Client: The target is a DUF4242 domain-containing protein, possibly just one domain of it, and the binder is a 91-residue minibinder.

Target sequence: MKAMAKFMCTHTLPAGKFSADQLRQFAQAAQQDPAVKGYRSFANLAEGKAVCVMEAANKDAVAAWFQKMGMPFDSITKVELEGERGTIQTA

Starting binder: SKKRKKILIKLVKIQLKKLKKAKTAESIKKIANILIRILKKYKEKGDDIVDNMIAALKLVLNLIDGDDDLEELKNWFVRRLKIHLEKKANQ

Backbone model:
């Protein structure tokens, strides 16, 4: 069994041209993929900005997924810590 | 290789000049498909910069028919392509 890690991915998209329905379709495809799963996403599509946290065995699996799906990215960074409402914990 | 990198950059720059002049969805799609073929031909294994350029081209192809402002989408892509070319040249 393979350990999964979280990767914080940043995206610059064409502002106002990438729809919420398209984001939903990408999210659903990730949940059905054998190598990646979506964990959490934050987006302002009017500004063309998205941050997606993906679960995968390694960074290369995430990059290959984005290439396959036609989703350009600015960065993919392994997540060590995550915080929620003032509480920081190991991811 | 260094020689393959120089050829790739030159070929992409030629298509970039054509892209700046393109006025129709049909011509933008044609240039995008040519760019994908060039990038795949000169890609080396694990080349994240080239993979990211292909992803951006796929996104353009996905959005082009549903977009009423072709110039804005084209400008976004030209900016992304220039960024990636700069990174490739400095690699």
């Amino acid at each position: 069994m393979k350990a999964m890690a979280k990767f914080m991915c940043t995206h610059t998209l064409p502002a106002g041209k990438f729809s919420a329905d398209q984001l939903r379709q990408f999210a659903q495809a990730a949940q059905q993929d054998p190598a990646v799963k979506g964990y959490r996403s934050f987006a302002n599509l009017a500004e063309g900005k998205a941050v997606c946290v993906m679960e995968a065995a390694n960074k290369d699996a995430v990059a290959a997924w984005f290439q396959k799906m036609g989703m350009p990215f600015d960065s993919i960074t392994k997540v060590e810590l995550e915080g929620e409402r003032g509480t920081i914990q190991t991811a | 290789s260094k020689k393959r990198k120089k050829i790739l950059i030159k070929l992409v720059k030629i298509q970039l000049k054509k892209l700046k002049k393109a006025k129709t969805a049909e011509s933008i799609k044609k240039i995008a498909n040519i760019l994908i073929r060039i990038l795949k031909k000169y890609k080396e294994k694990g080349d994240d910069i080239v993979d990211n350029m292909i992803a951006a081209l796929k996104l353009v192809l996905n959005l082009i028919d549903g977009d009423d402002d072709l110039e804005e989408l084209k400008n976004w892509f030209v900016r992304r392509l220039k960024i990636h070319l700069e990174k490739k040249a400095n690699q």

What does the site look like?

Consultant: It centres on two target loops, one carrying Pro14, Lys17 and Phe18, the other running from Gly70 to Phe73. Strand residues Thr12 and Asp74 and helical Gln67 border them. The binder covers this surface mainly with its third and fourth helices. All structures and outcomes here are computed, so experiments could tell a different story.

Client: Is N52Q in the binder a gain-of-affinity substitution?

Consultant: No, predicted affinity is about unchanged. Binder Asn52, on helix 3, lies against target Phe73 and hydrogen-bonds to its backbone. Glutamine offers the same amide on a longer arm and does both jobs. The starting design remains the current lead.

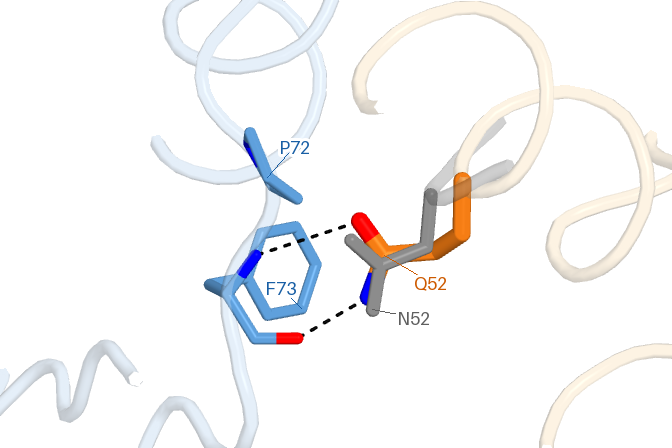
N52Q beside target Pro72 and Phe73, with the old side chain gray, the new one orange and target residues blue. Only one of the repeated predictions is pictured each time, with dashes for its possible hydrogen bonds; the discussion ignores those that don't recur across predictions.

Client: What's the likely effect of N52V?

Consultant: Likely a large loss in binding. The binder no longer has a reliable modelled placement. Valine's side chain cannot hydrogen-bond to the backbone of target Phe73, which suggests this position needs a polar group. Asn52 stays.

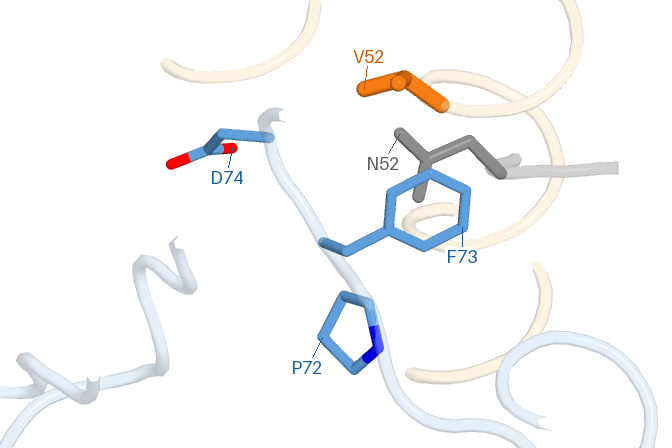
N52V with target Pro72, Phe73 and Asp74.

Client: Is the combined effect of A55L, D67Y and R80K on affinity positive, negative, or null?

Consultant: Strongly negative in the prediction, with no dependable complex to inspect. In the current lead, Ala55 nestles against target Gly70, Met71 and Pro72, while binder Asp67 and Arg80 form salt bridges with target Lys17 and Asp74 respectively. Leucine may crowd the loop and tyrosine gives up a charge, but this step cannot separate the three changes. None is kept.

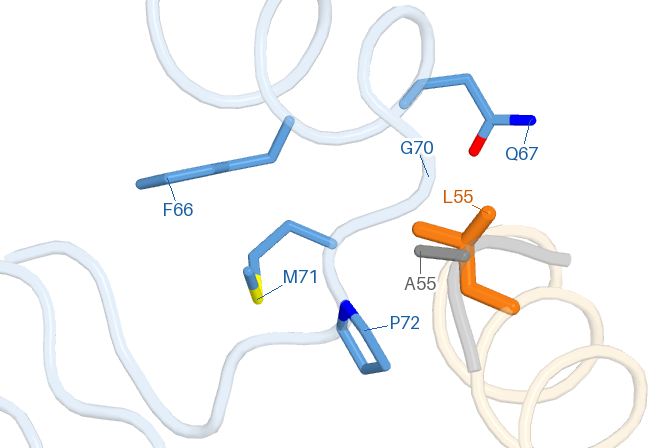
A55L with target Phe66, Gln67, Gly70, Met71 and Pro72.

Client: Does L59E gain affinity?

Consultant: No, it sharply reduces predicted affinity and leaves the binding arrangement uncertain. Binder Leu59, on helix 3, touches target Pro14, Phe18 and Pro72, spanning both loops. Burying a carboxylate in that nonpolar patch probably costs too much, so leucine stays.

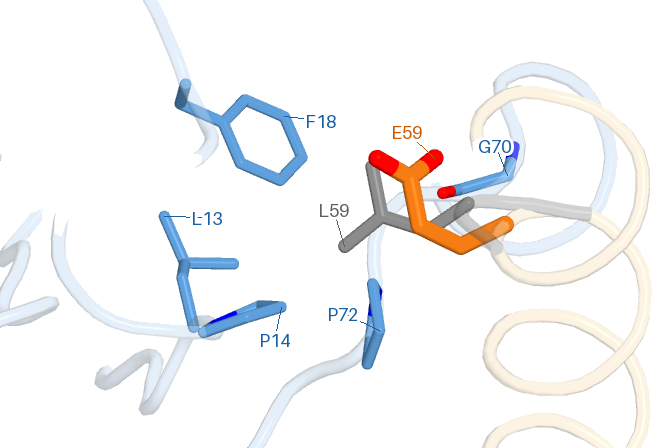
L59E among target Leu13, Pro14, Phe18, Gly70 and Pro72.

Client: What's the likely effect of W76Y?

Consultant: Likely a gain in binding. Binder Trp76, on helix 4, rests on target Leu13, Pro14 and Pro72. Tyrosine gives up Pro72 but keeps the others, and it both touches target Thr12 and hydrogen-bonds to its backbone. Binder Arg80 also gains a bond to the backbone of target Phe73. A ring with a polar tip seems to suit this spot, and Tyr76 enters the current lead.

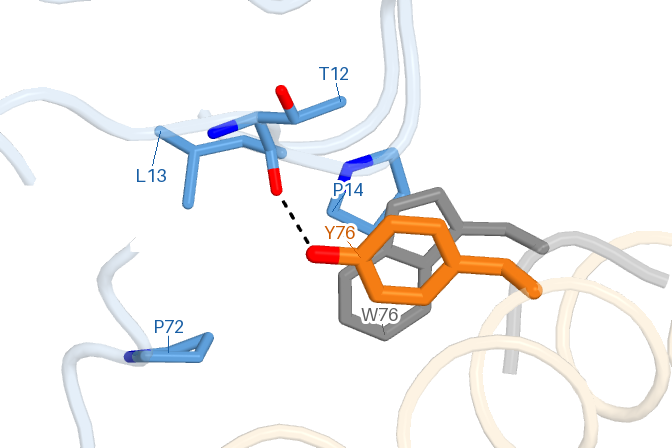
W76Y with target Thr12, Leu13, Pro14 and Pro72.

Client: Is the effect of I54Y positive, negative, or null?

Consultant: Negative, by a large predicted margin. Both isoleucine and tyrosine at this helix 3 position contact target Gln67. Nearby, binder Lys58 trades a hydrogen bond to Gln67 for one to the backbone of target Lys68. Such small shifts don't explain so large a loss. Ile54 is retained.

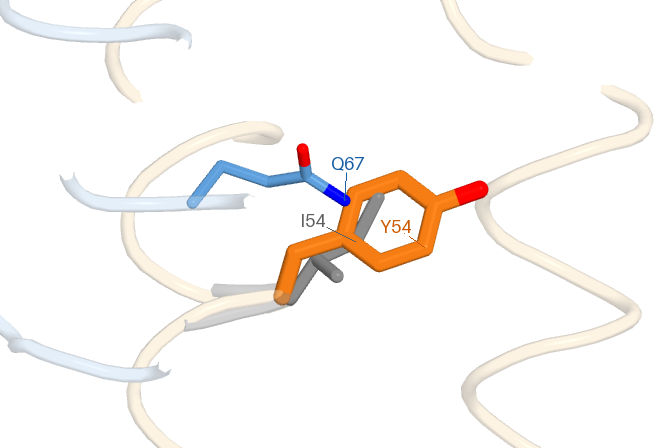
I54Y next to target Gln67.

Client: Is D48E a gain-of-affinity change?

Consultant: Yes, predicted affinity improves. Binder Asp48, on helix 3, touches target Ala63 but sits near the like charge of target Asp60. The longer glutamate forms a salt bridge with target Lys59 and meets target Phe73, apparently exchanging repulsion for attraction. Glu48 is carried forward.

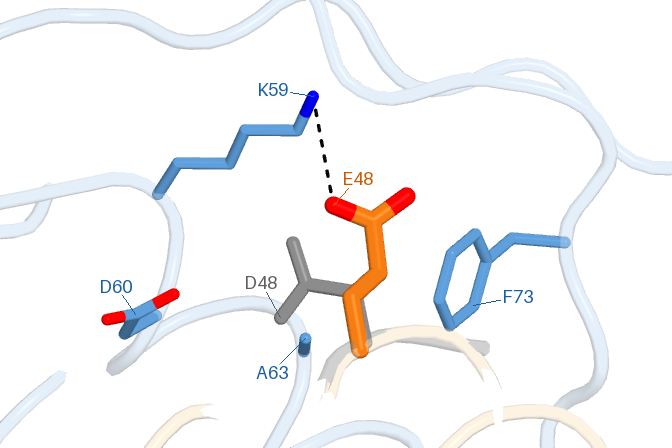
D48E with target Lys59, Asp60, Ala63 and Phe73.

Client: What is K58E likely to do?

Consultant: It likely weakens binding a great deal. Binder Lys58 hydrogen-bonds to the backbone and side chain of target Gln67 and lies along target Gly70, whereas glutamate only grazes Gly70. The salt bridge from binder Glu48 goes too. Carbonyl oxygens at the end of the target helix plausibly welcome a positive charge and repel a negative one. Lysine stays.

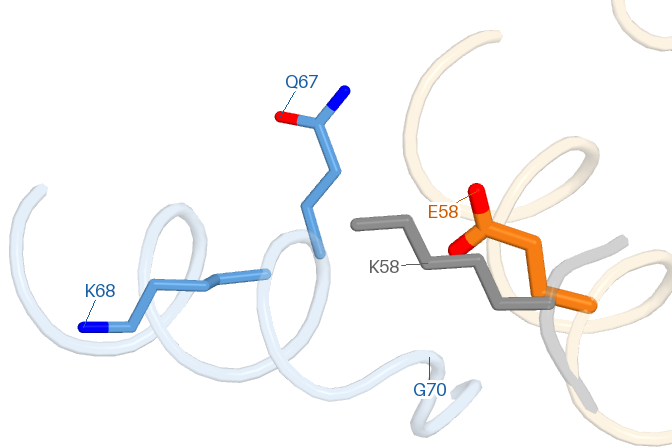
K58E near target Gln67, Lys68 and Gly70.

Client: Taken together, are N62Q, E72I and R80Q positive, negative, or null?

Consultant: Negative, as modelled. Binder position 62 hardly reaches target Gln22 either way. On helix 4, Ile72 still touches target Lys17 but lacks glutamate's salt bridge, and Gln80 loses arginine's bridge to target Asp74 and its bond to the Phe73 backbone. Binder Glu48 also loses its bridge. The missing charge pairs are a plausible cause, though no single change is isolated. The current lead stands.

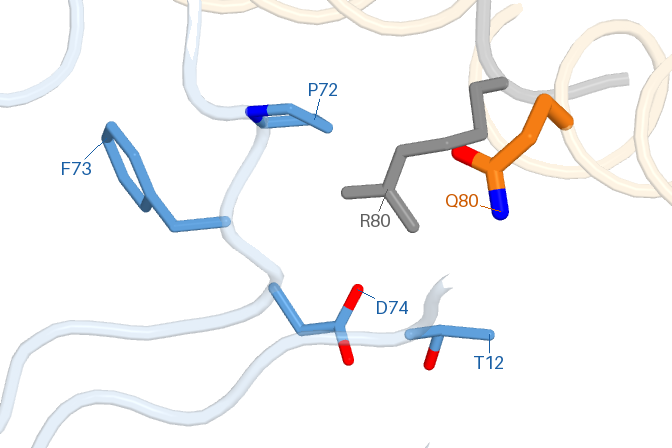
R80Q with target Thr12, Pro72, Phe73 and Asp74.

Client: Does D51A raise affinity?

Consultant: Yes, computed affinity improves. Binder Asp51 lies against target Ala63 and Gln67 without a salt bridge. Alanine keeps the Gln67 contact, and binder loop residue Lys43 now reaches Gln67 too. Removing an unpaired charge probably lowers the cost of shedding water. Ala51 joins the current lead.

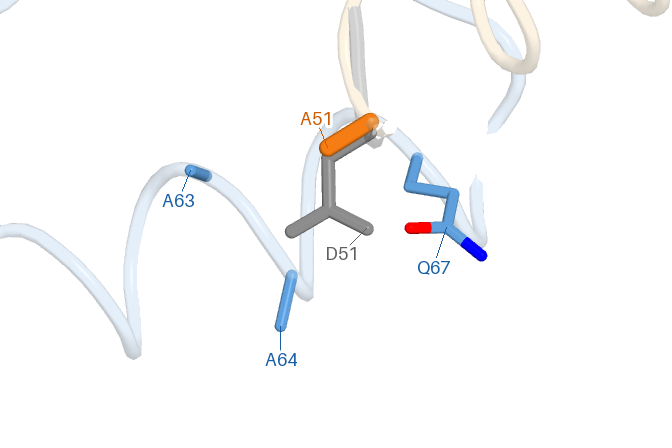
D51A beside target Ala63, Ala64 and Gln67.

Client: What's the likely effect of N52Q on this background?

Consultant: Likely a gain in binding, and it is kept. Gln52 hydrogen-bonds to the backbones of target Phe73 and Asp74, where asparagine reaches only Phe73. Binder Ala51 and Ala55 also settle against Phe73. The same change is neutral in the starting design, so the intervening changes may let the longer side chain use its reach.

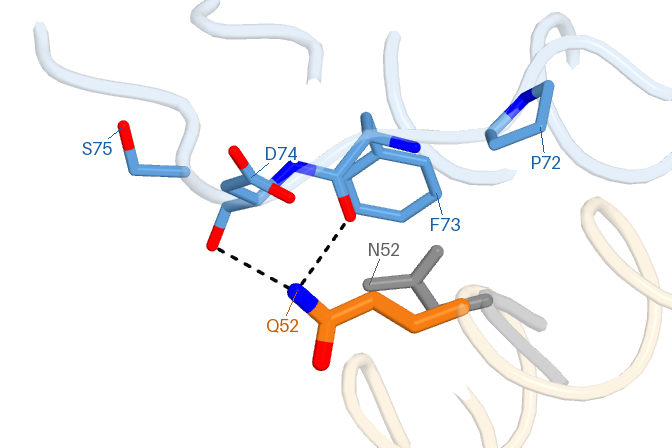
N52Q with target Pro72, Phe73, Asp74 and Ser75.

Client: Is a step combining A56L, L57T and E72D positive, negative, or null?

Consultant: Positive in the prediction, and all three are carried forward. Binder Leu56 has less contact with target Pro72 than alanine does, position 57 has no stable target contact before or after, and Asp72 loses glutamate's salt bridge to target Lys17. Binder Asn62 does gain a hydrogen bond to target Gln22, but the contacts don't readily explain the improvement, and no one change can take the credit.

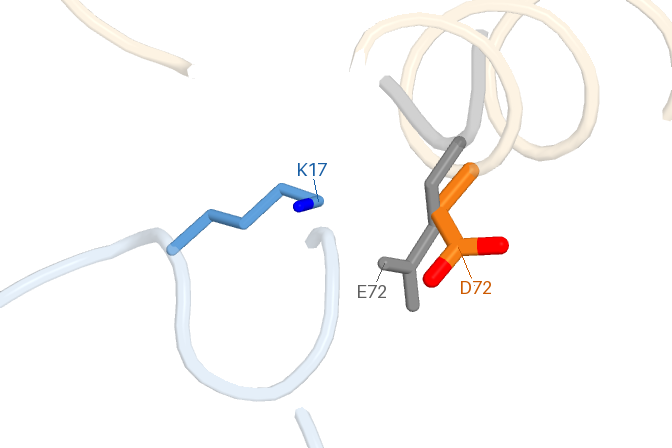
E72D beside target Lys17.

Client: Do G46A, Q52H and Y76R together gain affinity?

Consultant: No, they greatly reduce expected affinity, and no trustworthy bound structure emerges. Binder loop residue Gly46 only skims target Asp60, but Gln52 and Tyr76 both hydrogen-bond to the target backbone. Histidine may miss the amide's geometry, and arginine replaces an aromatic ring with a flexible, charged chain. Any of the three could contribute, and all are dropped.

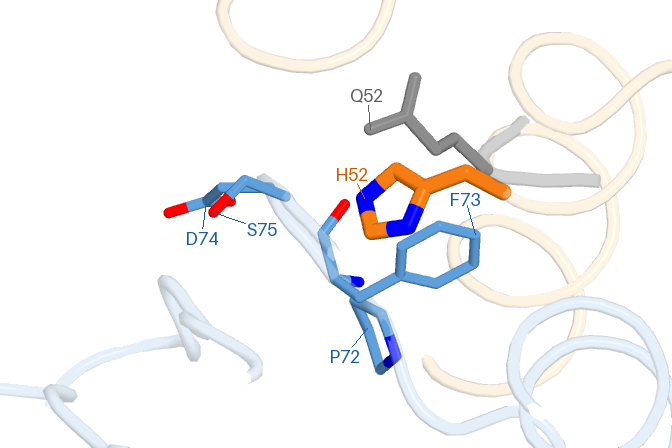
Q52H laid onto the earlier design's pose, with target Pro72, Phe73, Asp74 and Ser75.

Client: What should I expect from L63Q?

Consultant: Likely no real change in predicted binding. Binder Leu63 only brushes target Pro14, Lys17 and Gln22. Glutamine hydrogen-bonds to Gln22 and the Lys17 backbone, but binder Asn62 loses its own bond to Gln22, and binder Leu73 leaves Lys17. The gains and losses may cancel. Leu63 stays.

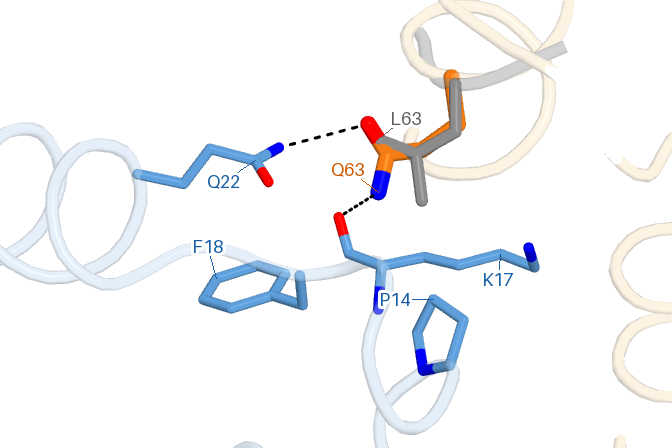
L63Q with target Pro14, Lys17, Phe18 and Gln22.

Client: Is R80K alone positive, negative, or null?

Consultant: Null, as computed. Lysine loses arginine's contact with target Thr12 but preserves the salt bridge to target Asp74, so the charge seems to be what counts. That points to A55L or D67Y as the likelier trouble in the earlier combination, although the background differs. The current lead keeps Arg80.

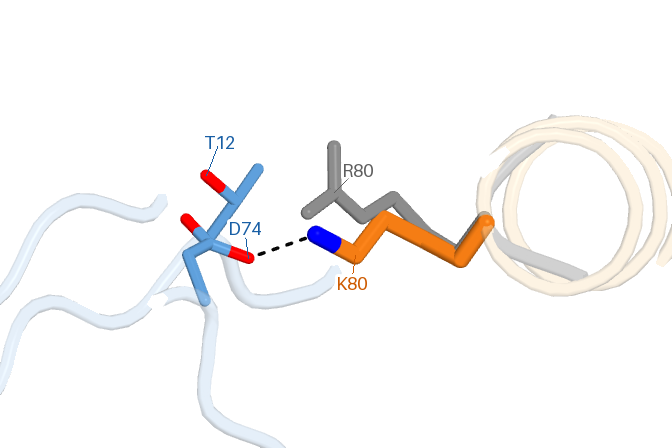
R80K near target Thr12 and Asp74.

Client: Is A55E a gain-of-affinity substitution?

Consultant: No, predicted affinity falls steeply. Binder Ala55 fits against target Gly70, Met71 and Phe73. Glutamate instead meets target Gln67 and Pro72, and binder Gln52 loses its bond to the Phe73 backbone. The space appears too tight for a long, charged side chain, so alanine remains.

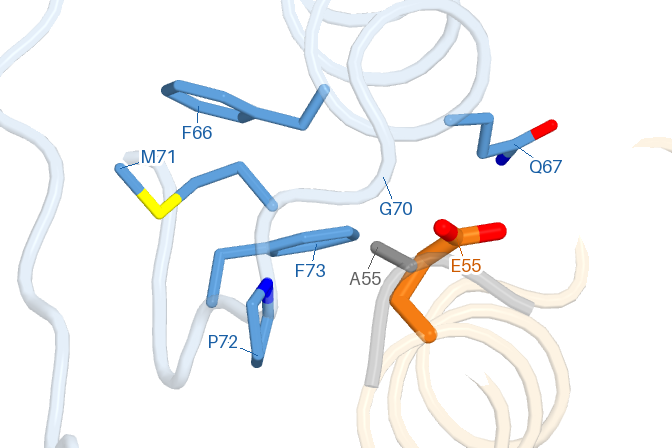
A55E among target Phe66, Gln67 and Gly70 through Phe73.

Client: What's the likely effect of Y76I?

Consultant: Likely a large loss in binding. Binder Tyr76 covers target Thr12, Leu13 and Pro14 and bonds to the Thr12 backbone, while isoleucine makes only glancing contact with target Pro14 and Lys17. Hydrophobicity alone seems a poor substitute for the ring's reach and its hydroxyl. Tyr76 stays.

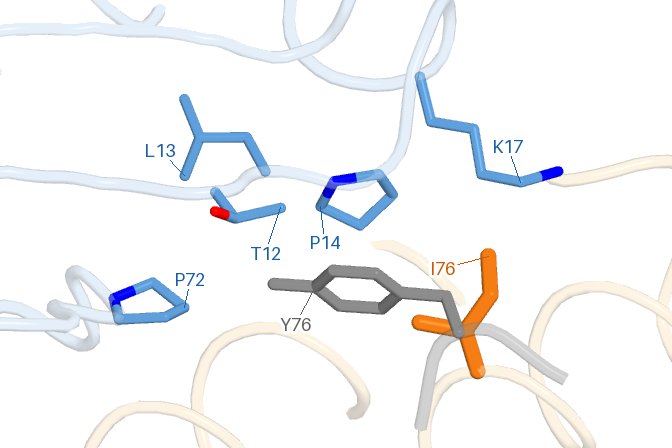
Y76I with target Thr12, Leu13, Pro14, Lys17 and Pro72.

Client: Which design comes out best overall?

Consultant: The one carrying D48E, D51A, N52Q, A56L, L57T, E72D and W76Y. Its predicted binding is far better than the starting design's, and its interface is modelled with confidence.

Final binder: SKKRKKILIKLVKIQLKKLKKAKTAESIKKIANILIRILKKYKEKGDEIVAQMIALTKLVLNLIDGDDDLEDLKNYFVRRLKIHLEKKANQ

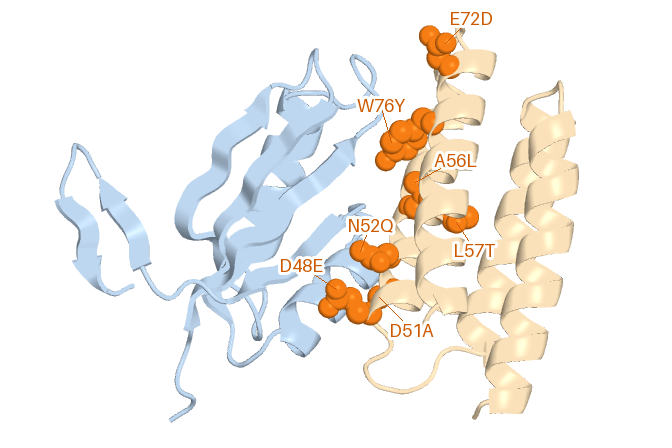
The final complex, with the target pale blue, the binder pale orange and side chains that differ from the start as orange spheres.

Client: So what does this target want from a binder?

Consultant: The predictions favor a close-fitting nonpolar centre flanked by hydrogen bonds to the target backbone. On the binder, that means a small Ala55 against the target's Gly70 loop and a hydrophobic Leu59 between the two loops. Position 52 does best with an amide, preferably glutamine once the other changes are in place. Position 76 does best with an aromatic ring that can bond to target Thr12, tyrosine ahead of tryptophan.

Around that centre, they favor matched charges: binder Glu48 for target Lys59, binder Lys58 for the backbone around target Gln67, and arginine or lysine at binder position 80 for target Asp74. Binder Asp67 pairs with target Lys17, though no step tests it alone. At binder position 51, alanine is preferred to an unpaired aspartate.

They disfavor glutamate at binder positions 55, 58 and 59, valine at 52, tyrosine at 54 and isoleucine at 76. Extra hydrogen bonds at the rim, as from binder Gln63, need not improve predicted binding.